Target, the bacterial protein FlgN: MGTDHQEIILRQLKQWRSLTLQQGKSLSEGDIDGLEKLAGESAKIQEALDEIFSAHRPEKLDRRSIEMLREIRDLQAGLIVELSKGSRELSDALAGLRKNRVSLQGYRQAGTPEPRFMNERT

Starting antibody Fv, heavy and light variable domains: VH: EVQLQQSGAELVRPGALVKLSCKASGFTITSGAIHWVKQRPEQGLEWIGRIVIKRGETIYDPKFQGKASITADTSSNTAYLQLSSLTSEDTAVYYCARLVFDPDTGGKEYWGQGTSVTVSS VL: DIQMTQSPASLSVSVGETVTITCRASENAGYFYAWYQQKQGKSPQLLVYATKYLADGVPSRFSGSGSGTQYSLKINSLQSEDFGNYYCQHSGFFSPKTFGGGTKLEIK

A model of the two together, with the target as the first chain:
Amino acid sequence: MGTDHQEIILRQLKQWRSLTLQQGKSLSEGDIDGLEKLAGESAKIQEALDEIFSAHRPEKLDRRSIEMLREIRDLQAGLIVELSKGSRELSDALAGLRKNRVSLQGYRQAGTPEPRFMNERT
Amino acid sequence: EVQLQQSGAELVRPGALVKLSCKASGFTITSGAIHWVKQRPEQGLEWIGRIVIKRGETIYDPKFQGKASITADTSSNTAYLQLSSLTSEDTAVYYCARLVFDPDTGGKEYWGQGTSVTVSS
Amino acid sequence: DIQMTQSPASLSVSVGETVTITCRASENAGYFYAWYQQKQGKSPQLLVYATKYLADGVPSRFSGSGSGTQYSLKINSLQSEDFGNYYCQHSGFFSPKTFGGGTKLEIK
Repeated sequence: MGTDHQEIILRQLKQWRSLTLQQGKSLSEGDIDGLEKLAGESAKIQEALDEIFSAHRPEKLDRRSIEMLREIRDLQAGLIVELSKGSRELSDALAGLRKNRVSLQGYRQAGTPEPRFMNERT
Repeated sequence: EVQLQQSGAELVRPGALVKLSCKASGFTITSGAIHWVKQRPEQGLEWIGRIVIKRGETIYDPKFQGKASITADTSSNTAYLQLSSLTSEDTAVYYCARLVFDPDTGGKEYWGQGTSVTVSS
Repeated sequence: DIQMTQSPASLSVSVGETVTITCRASENAGYFYAWYQQKQGKSPQLLVYATKYLADGVPSRFSGSGSGTQYSLKINSLQSEDFGNYYCQHSGFFSPKTFGGGTKLEIK
């Protein structure tokens, strides 16, 4: 059975989105220790994705993974806005979010029959 | 079962002070924040403020600075909203709520039933 | 402070139609926007959190979307139980939460 790198990546991204939403929950509860813990868990997901990309070097991500990355990016932007208004105690959580901020630069949507990079859009 | 039970309706005079209560059951208020929301008759919702009980931190909408004071008593698992210098503009229903994003439970929130405050001469 | 401009203020529509309610934020304040439904005499109920995630028990005919300063709630195949008032909210954590002015949805 060949490796399904797209499915492995999607599973990691779903977990990352869940952790990012849980950071929103911790923030809404004033749970600073929870924010710090979840930032650490998110860093582990990013490390796992970096290993997958280093080993297999997928040039394209499927549509589900690109959408998941957009969701994580948007959630992170919201967290960063709110944490920037917080006390000094939140500076470590904010630094972690900025370090692990999602970027879609350089990715193309997989599974699109024709899209050439010069004329393709979502 | 998680529940927020609010105190009963209040009929008060202008210039008076009123203190509304919001008692939690099924959870401990120190595990998060309690928010207060105002709704005048036939009007929309206005967020008043919130308290994060574990840290004793409050934030208010600027419109309610000096009008509202949010406190909590952890021993009775109760949050309070105090309104001072009442005028007819304070006639409204006041809700307390636990407003939490929880992706594991689908973002459940818990609202009290509301307390009617009528300011009348 | 962020202001939320919600439109329309009221709608009168038939069961089975598709409805879209919109909110514009006065500035880009992140992604934590919510939608609430309120029936007359009842407490508000969360429909959507973080722009597009449905609260538990909310039917799939409801959907949220948006980015930047423009946000929408869409109701497909409107049901008779969907009438009531709808509010958008920027759901700040360290900033004040801000509700839109509301939309009264009436079923013909």

Numbering is sequential along each chain. The site covers two mostly helical stretches of FlgN, Arg17 to Ile32 and Glu67 to Leu90, where leucines sit among charged side chains. All structures and binding effects here are computed, and none has been tested experimentally. Each mutant is compared with the template, the best design so far.

## Heavy Ser31

Q: What does heavy Ser31 to Val do to complex formation?

A: It is predicted to be strongly disfavoured. Ser31, in CDR-H1, only grazes target Glu29, and with Val the model finds no reliable placement for the antibody. So light a contact hardly explains the loss, though a greasy group may suit this acidic neighbour poorly.

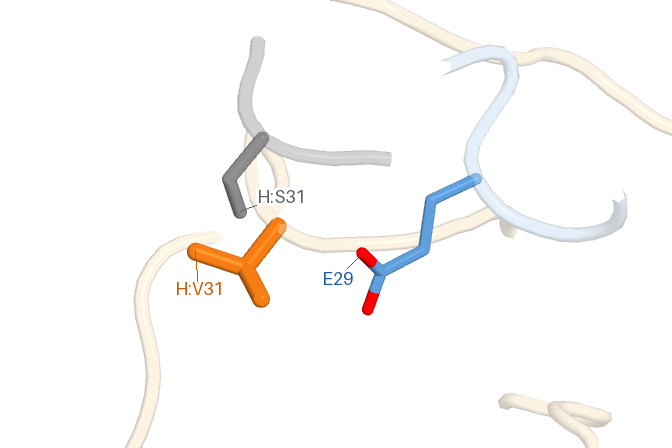
Heavy Ser31 to Val beside target Glu29, with the old side chain gray, the new one orange and the target blue. Throughout, dashed lines are the polar contacts of just the one model drawn; the discussion ignores those that don't recur across predictions.

## Heavy Phe101 and light Phe94

Q: Does heavy Phe101 to Tyr with light Phe94 to Leu keep, gain or lose binding?

A: It likely gains, and becomes the template. In CDR-H3, Phe101 brushes target Lys25 and Ser28, while Tyr brushes Leu21 and Lys25. In CDR-L3, Leu94 keeps the packing on target Leu27 and the backbone hydrogen bond to Glu82, but gives up the ring's packing on Glu82, Lys85, Gly86 and Leu90. Heavy Val100 also leaves target Glu29. These contacts don't explain the gain, and neither swap can be credited alone.

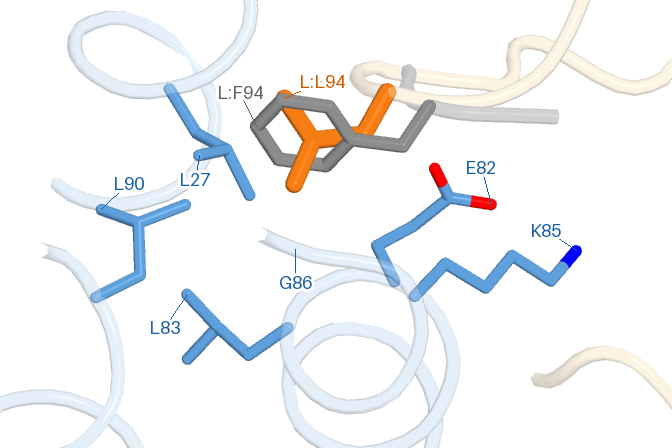
Light Phe94 to Leu among target Leu27, Glu82, Leu83, Lys85, Gly86 and Leu90.

## Light Lys97

Q: What is the expected outcome of light Lys97 to His?

A: Probably diminished binding. Neither side chain steadily touches FlgN, but nearby light Ser95 loses its backbone hydrogen bond to target Glu82 and its packing on Lys85. Lys97 may help shape CDR-L3.

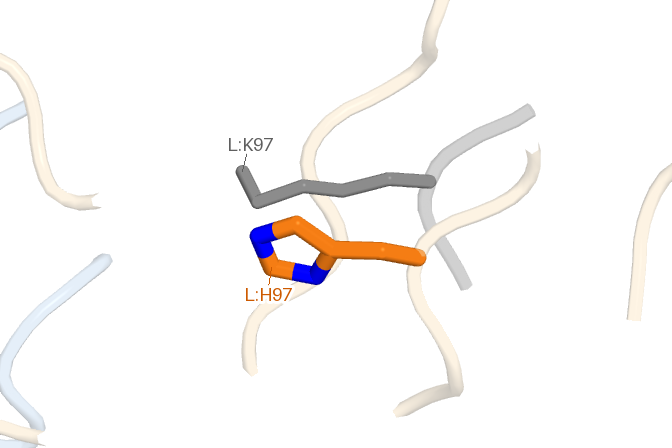
Light Lys97 to His, with no target residue near enough to draw.

## Heavy Arg50 and Glu57

Q: How does heavy Arg50 to Phe with heavy Glu57 to Ser affect complex formation?

A: It is predicted to be disfavoured. Neither CDR-H2 position holds the target before or after. Light Phe32 gains packing on target Gly24, but heavy Arg98 loses its salt bridge to Glu29 and heavy Val100 leaves Lys25, suggesting an indirect disturbance of CDR-H3.

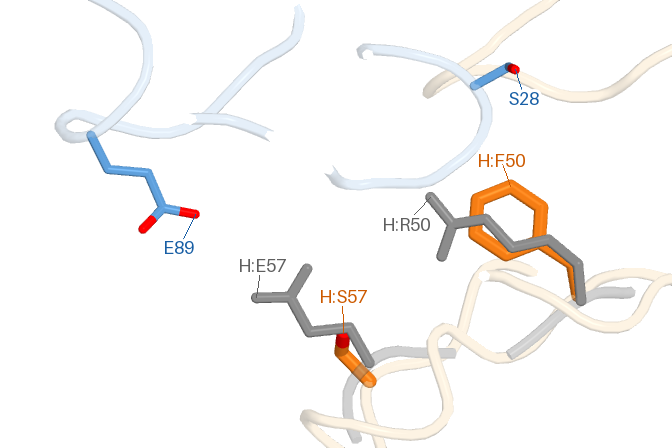
Heavy Arg50 to Phe and Glu57 to Ser, with target Ser28 and Glu89.

## Heavy Ser31 and Val52

Q: Does binding hold with heavy Ser31 to Lys and heavy Val52 to Asn?

A: It likely stays about the same. Lys31, like Ser, only skims target Glu29. Val52 lightly touches Glu29 and Gly30, whereas Asn hydrogen-bonds to the Glu29 backbone, and heavy Asp102 gains a salt bridge to target Lys25. The new bonds may merely repay the cost of displacing water. The template stays.

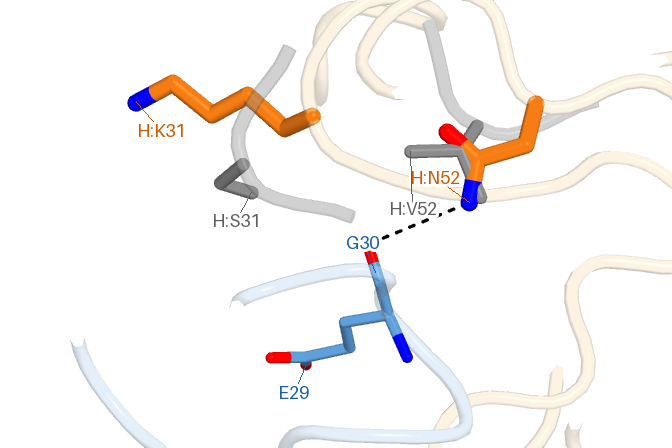
Heavy Val52 to Asn and Ser31 to Lys beside target Glu29 and Gly30.

## Heavy Leu99

Q: What should we expect from heavy Leu99 to Ala?

A: Probably weaker binding. Neither residue makes steady contact with FlgN, yet neighbouring heavy Val100 stops packing on target Lys25. The larger Leu may brace CDR-H3.

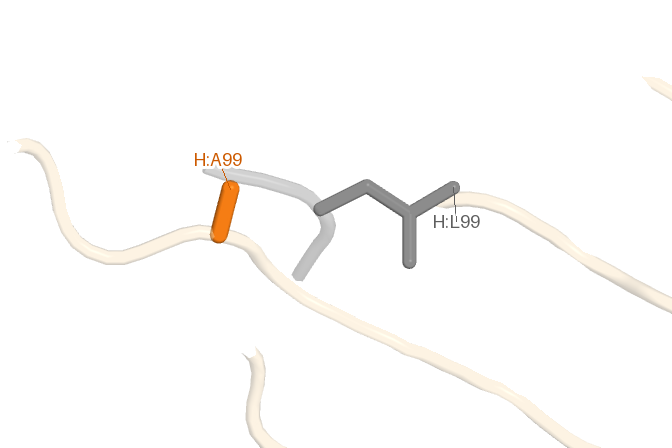
Heavy Leu99 to Ala, with the old binder laid onto the new pose and no target residue in range.

## Light Ser91

Q: What does light Ser91 to Tyr mean for complex formation?

A: It is predicted to be less favourable. Ser91 has no stable target contact, and Tyr just reaches target Ser28. Meanwhile light Ser95 loses its hydrogen bonds to Glu82 and its packing on Lys85, perhaps because the ring crowds CDR-L3.

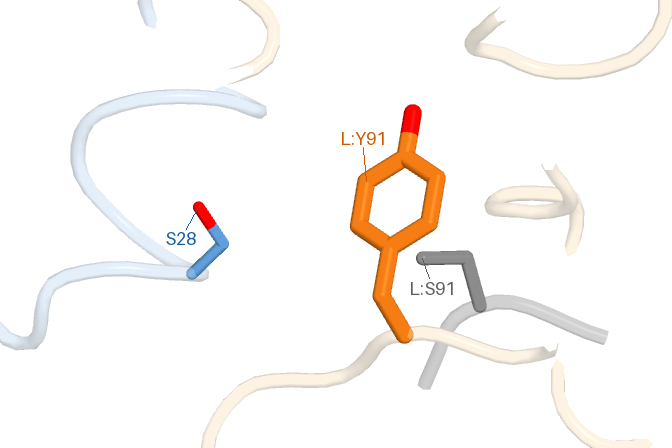
Light Ser91 to Tyr near target Ser28.

## Heavy Pro103 and light Ser95

Q: Does heavy Pro103 to Val with light Ser95 to Asn keep, gain or lose binding?

A: It likely loses. Val103 keeps Pro's packing on target Leu21 and adds Gln22. Asn95 still rests on target Lys85 but lacks Ser's hydrogen bonds to Glu82. Either those lost bonds or a looser CDR-H3 without proline could be responsible.

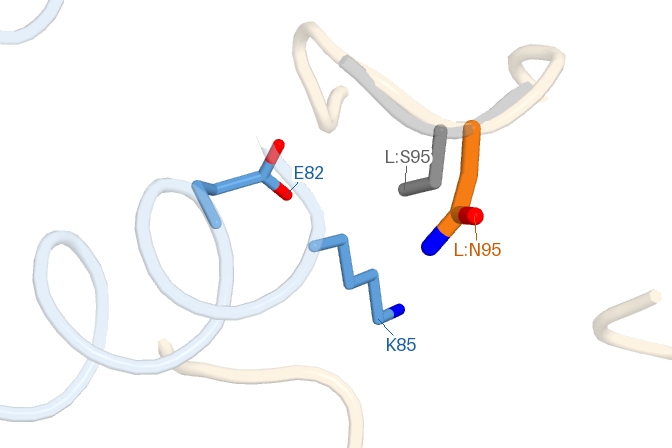
Light Ser95 to Asn beside target Glu82 and Lys85.

## Light Phe93

Q: What is the expected outcome of light Phe93 to Tyr?

A: Probably reduced binding. Phe93 bridges both target stretches, lying against Gly24, Leu27, Ser28, Leu79 and Glu82. Tyr keeps the backbone hydrogen bond to Glu82 but no longer packs on Leu79 or Glu82. Its hydroxyl seems ill suited to this leucine-lined spot.

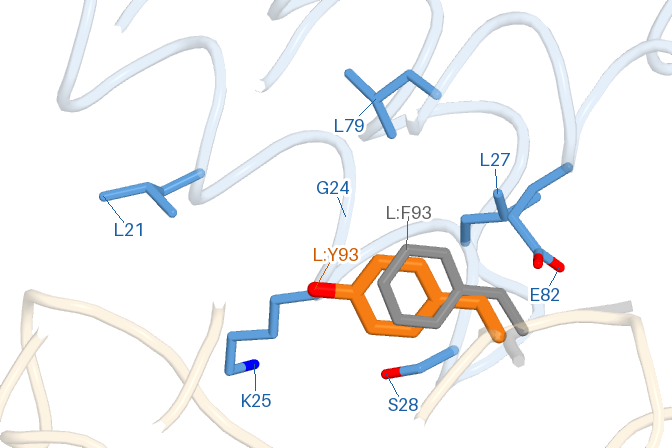
Light Phe93 to Tyr among target Leu21, Gly24, Lys25, Leu27, Ser28, Leu79 and Glu82.

## Heavy Ser31 again

Q: How does heavy Ser31 to Thr affect complex formation?

A: It is predicted to be essentially unaffected, so the template stays. Thr grazes target Glu29 as Ser does. Since Thr is shaped much like Val, and Lys is tolerated in a double mutant, polarity may matter more here than size.

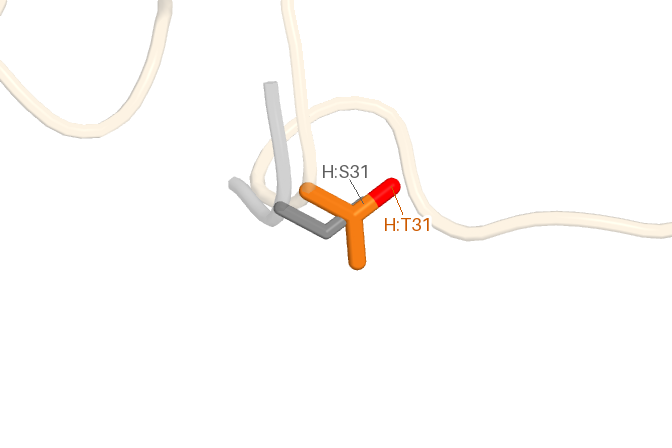
Heavy Ser31 to Thr, with no target residue close enough to show.

## Light Gly30 and Gly92

Q: Does light Gly30 to Arg with light Gly92 to Asp gain or lose binding?

A: It likely loses a great deal, and no convincing complex is modelled. In the template, light Gly30 in CDR-L1 skims target Ala77, Gly78 and Val81, and light Gly92 skims Glu82. Either site may lack room, and Asp would bring acid close to acid.

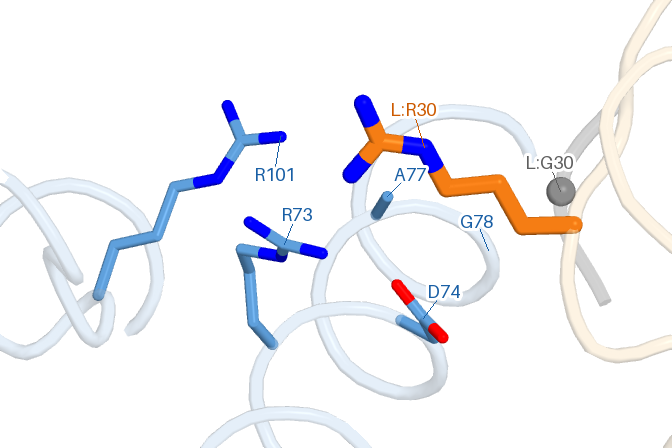
Light Gly30 to Arg, laid onto the template's pose, near target Arg73, Asp74, Ala77, Gly78 and Arg101.

## Light Gly92

Q: What should we expect from light Gly92 to Met?

A: Probably much weaker binding, with no dependable pose. Met is uncharged, so repulsion from target Glu82 cannot be the common cause at this position. CDR-L3 may need glycine's small size or backbone freedom.

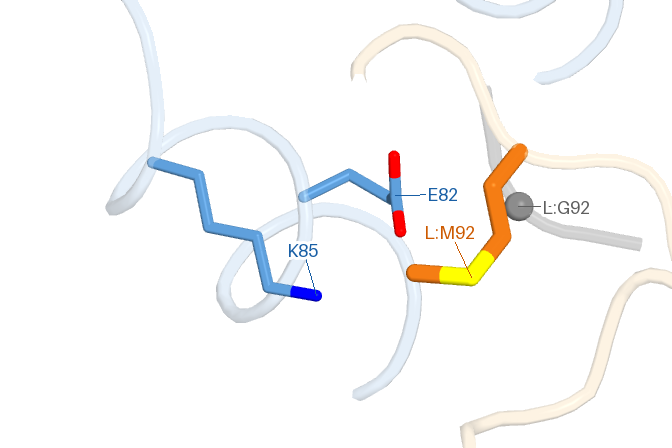
Light Gly92 to Met near target Glu82 and Lys85.

## Heavy Val52

Q: What does heavy Val52 to Arg do to complex formation?

A: It is predicted to be disfavoured. Arg packs on target Glu29 and Gly30, which Val only brushes, but forms no salt bridge. Light Tyr53 gains packing on target Glu71 and Leu75, while heavy Pro103 leaves Leu21 and light Ser95 loses its bonds to Glu82. The long side chain may nudge the whole antibody.

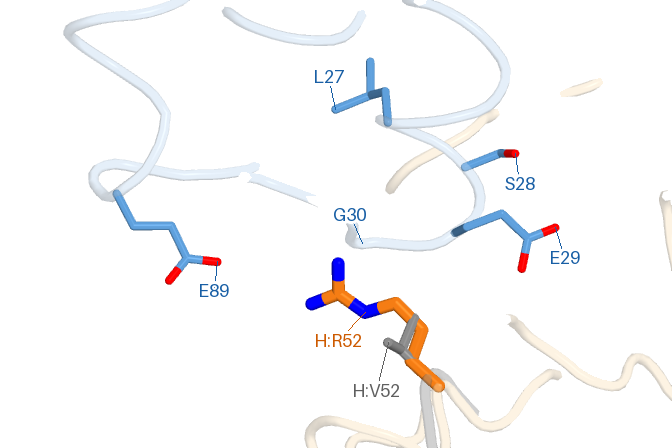
Heavy Val52 to Arg with target Leu27, Ser28, Glu29, Gly30 and Glu89.

## Heavy Gly32

Q: Does heavy Gly32 to Ala keep, gain or lose binding?

A: It likely gains, and becomes the template. Ala, like Gly, only grazes target Glu29, but neighbouring heavy Ala33 now packs on that residue. The methyl group may steady CDR-H1.

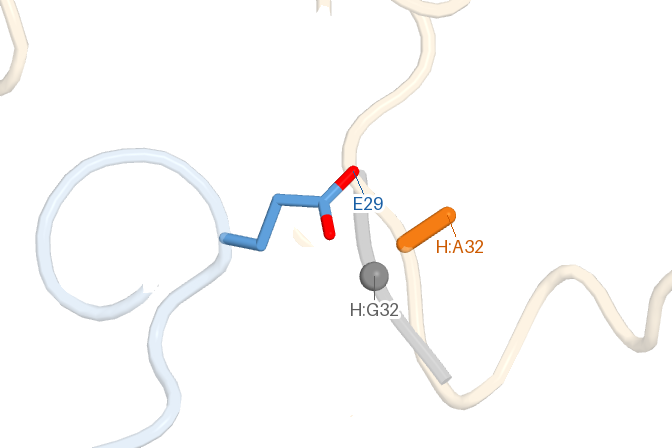
Heavy Gly32 to Ala beside target Glu29.

## The best design

The best design carries heavy Gly32 to Ala, heavy Phe101 to Tyr and light Phe94 to Leu. It is predicted to bind far better than the start, with moderate confidence in the modelled interface.

Final sequence: VH: EVQLQQSGAELVRPGALVKLSCKASGFTITSAAIHWVKQRPEQGLEWIGRIVIKRGETIYDPKFQGKASITADTSSNTAYLQLSSLTSEDTAVYYCARLVYDPDTGGKEYWGQGTSVTVSS VL: DIQMTQSPASLSVSVGETVTITCRASENAGYFYAWYQQKQGKSPQLLVYATKYLADGVPSRFSGSGSGTQYSLKINSLQSEDFGNYYCQHSGFLSPKTFGGGTKLEIK

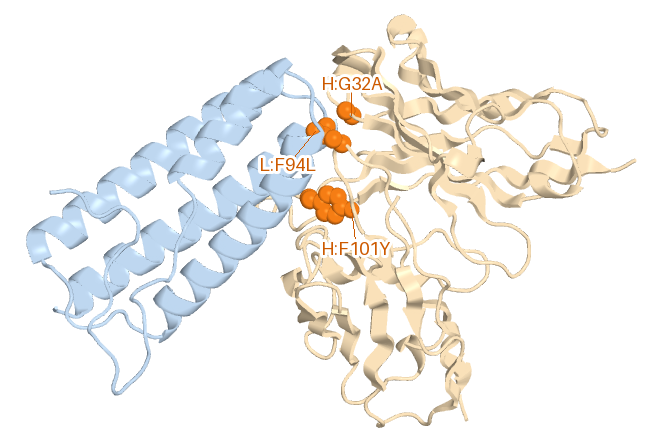
The final complex, with FlgN pale blue, the antibody pale orange and the swapped side chains as orange spheres.

## What FlgN wants

The predictions favour a hydrophobic centre: light Phe93 and Leu94 on target Leu27, light Phe32 on Leu75 and Leu79, and light Tyr53 and heavy Pro103 on Leu21. CDR-L3 holds target Glu82 through its backbone and the small, polar light Ser95. Around this, positive side chains meet target acids: heavy Arg98 with Glu29, heavy Arg55 with Glu89, and light Lys52 with Glu67 and Glu71. Several of these contacts go unchallenged by any swap.

Away from the main contacts, the models prefer Ala at heavy 32, a polar residue at heavy 31, and keeping heavy Leu99 and light Lys97, which appear to support their loops. They disfavour replacing light Gly92, adding bulk at light 91 or heavy 52, and putting a hydroxyl on light Phe93.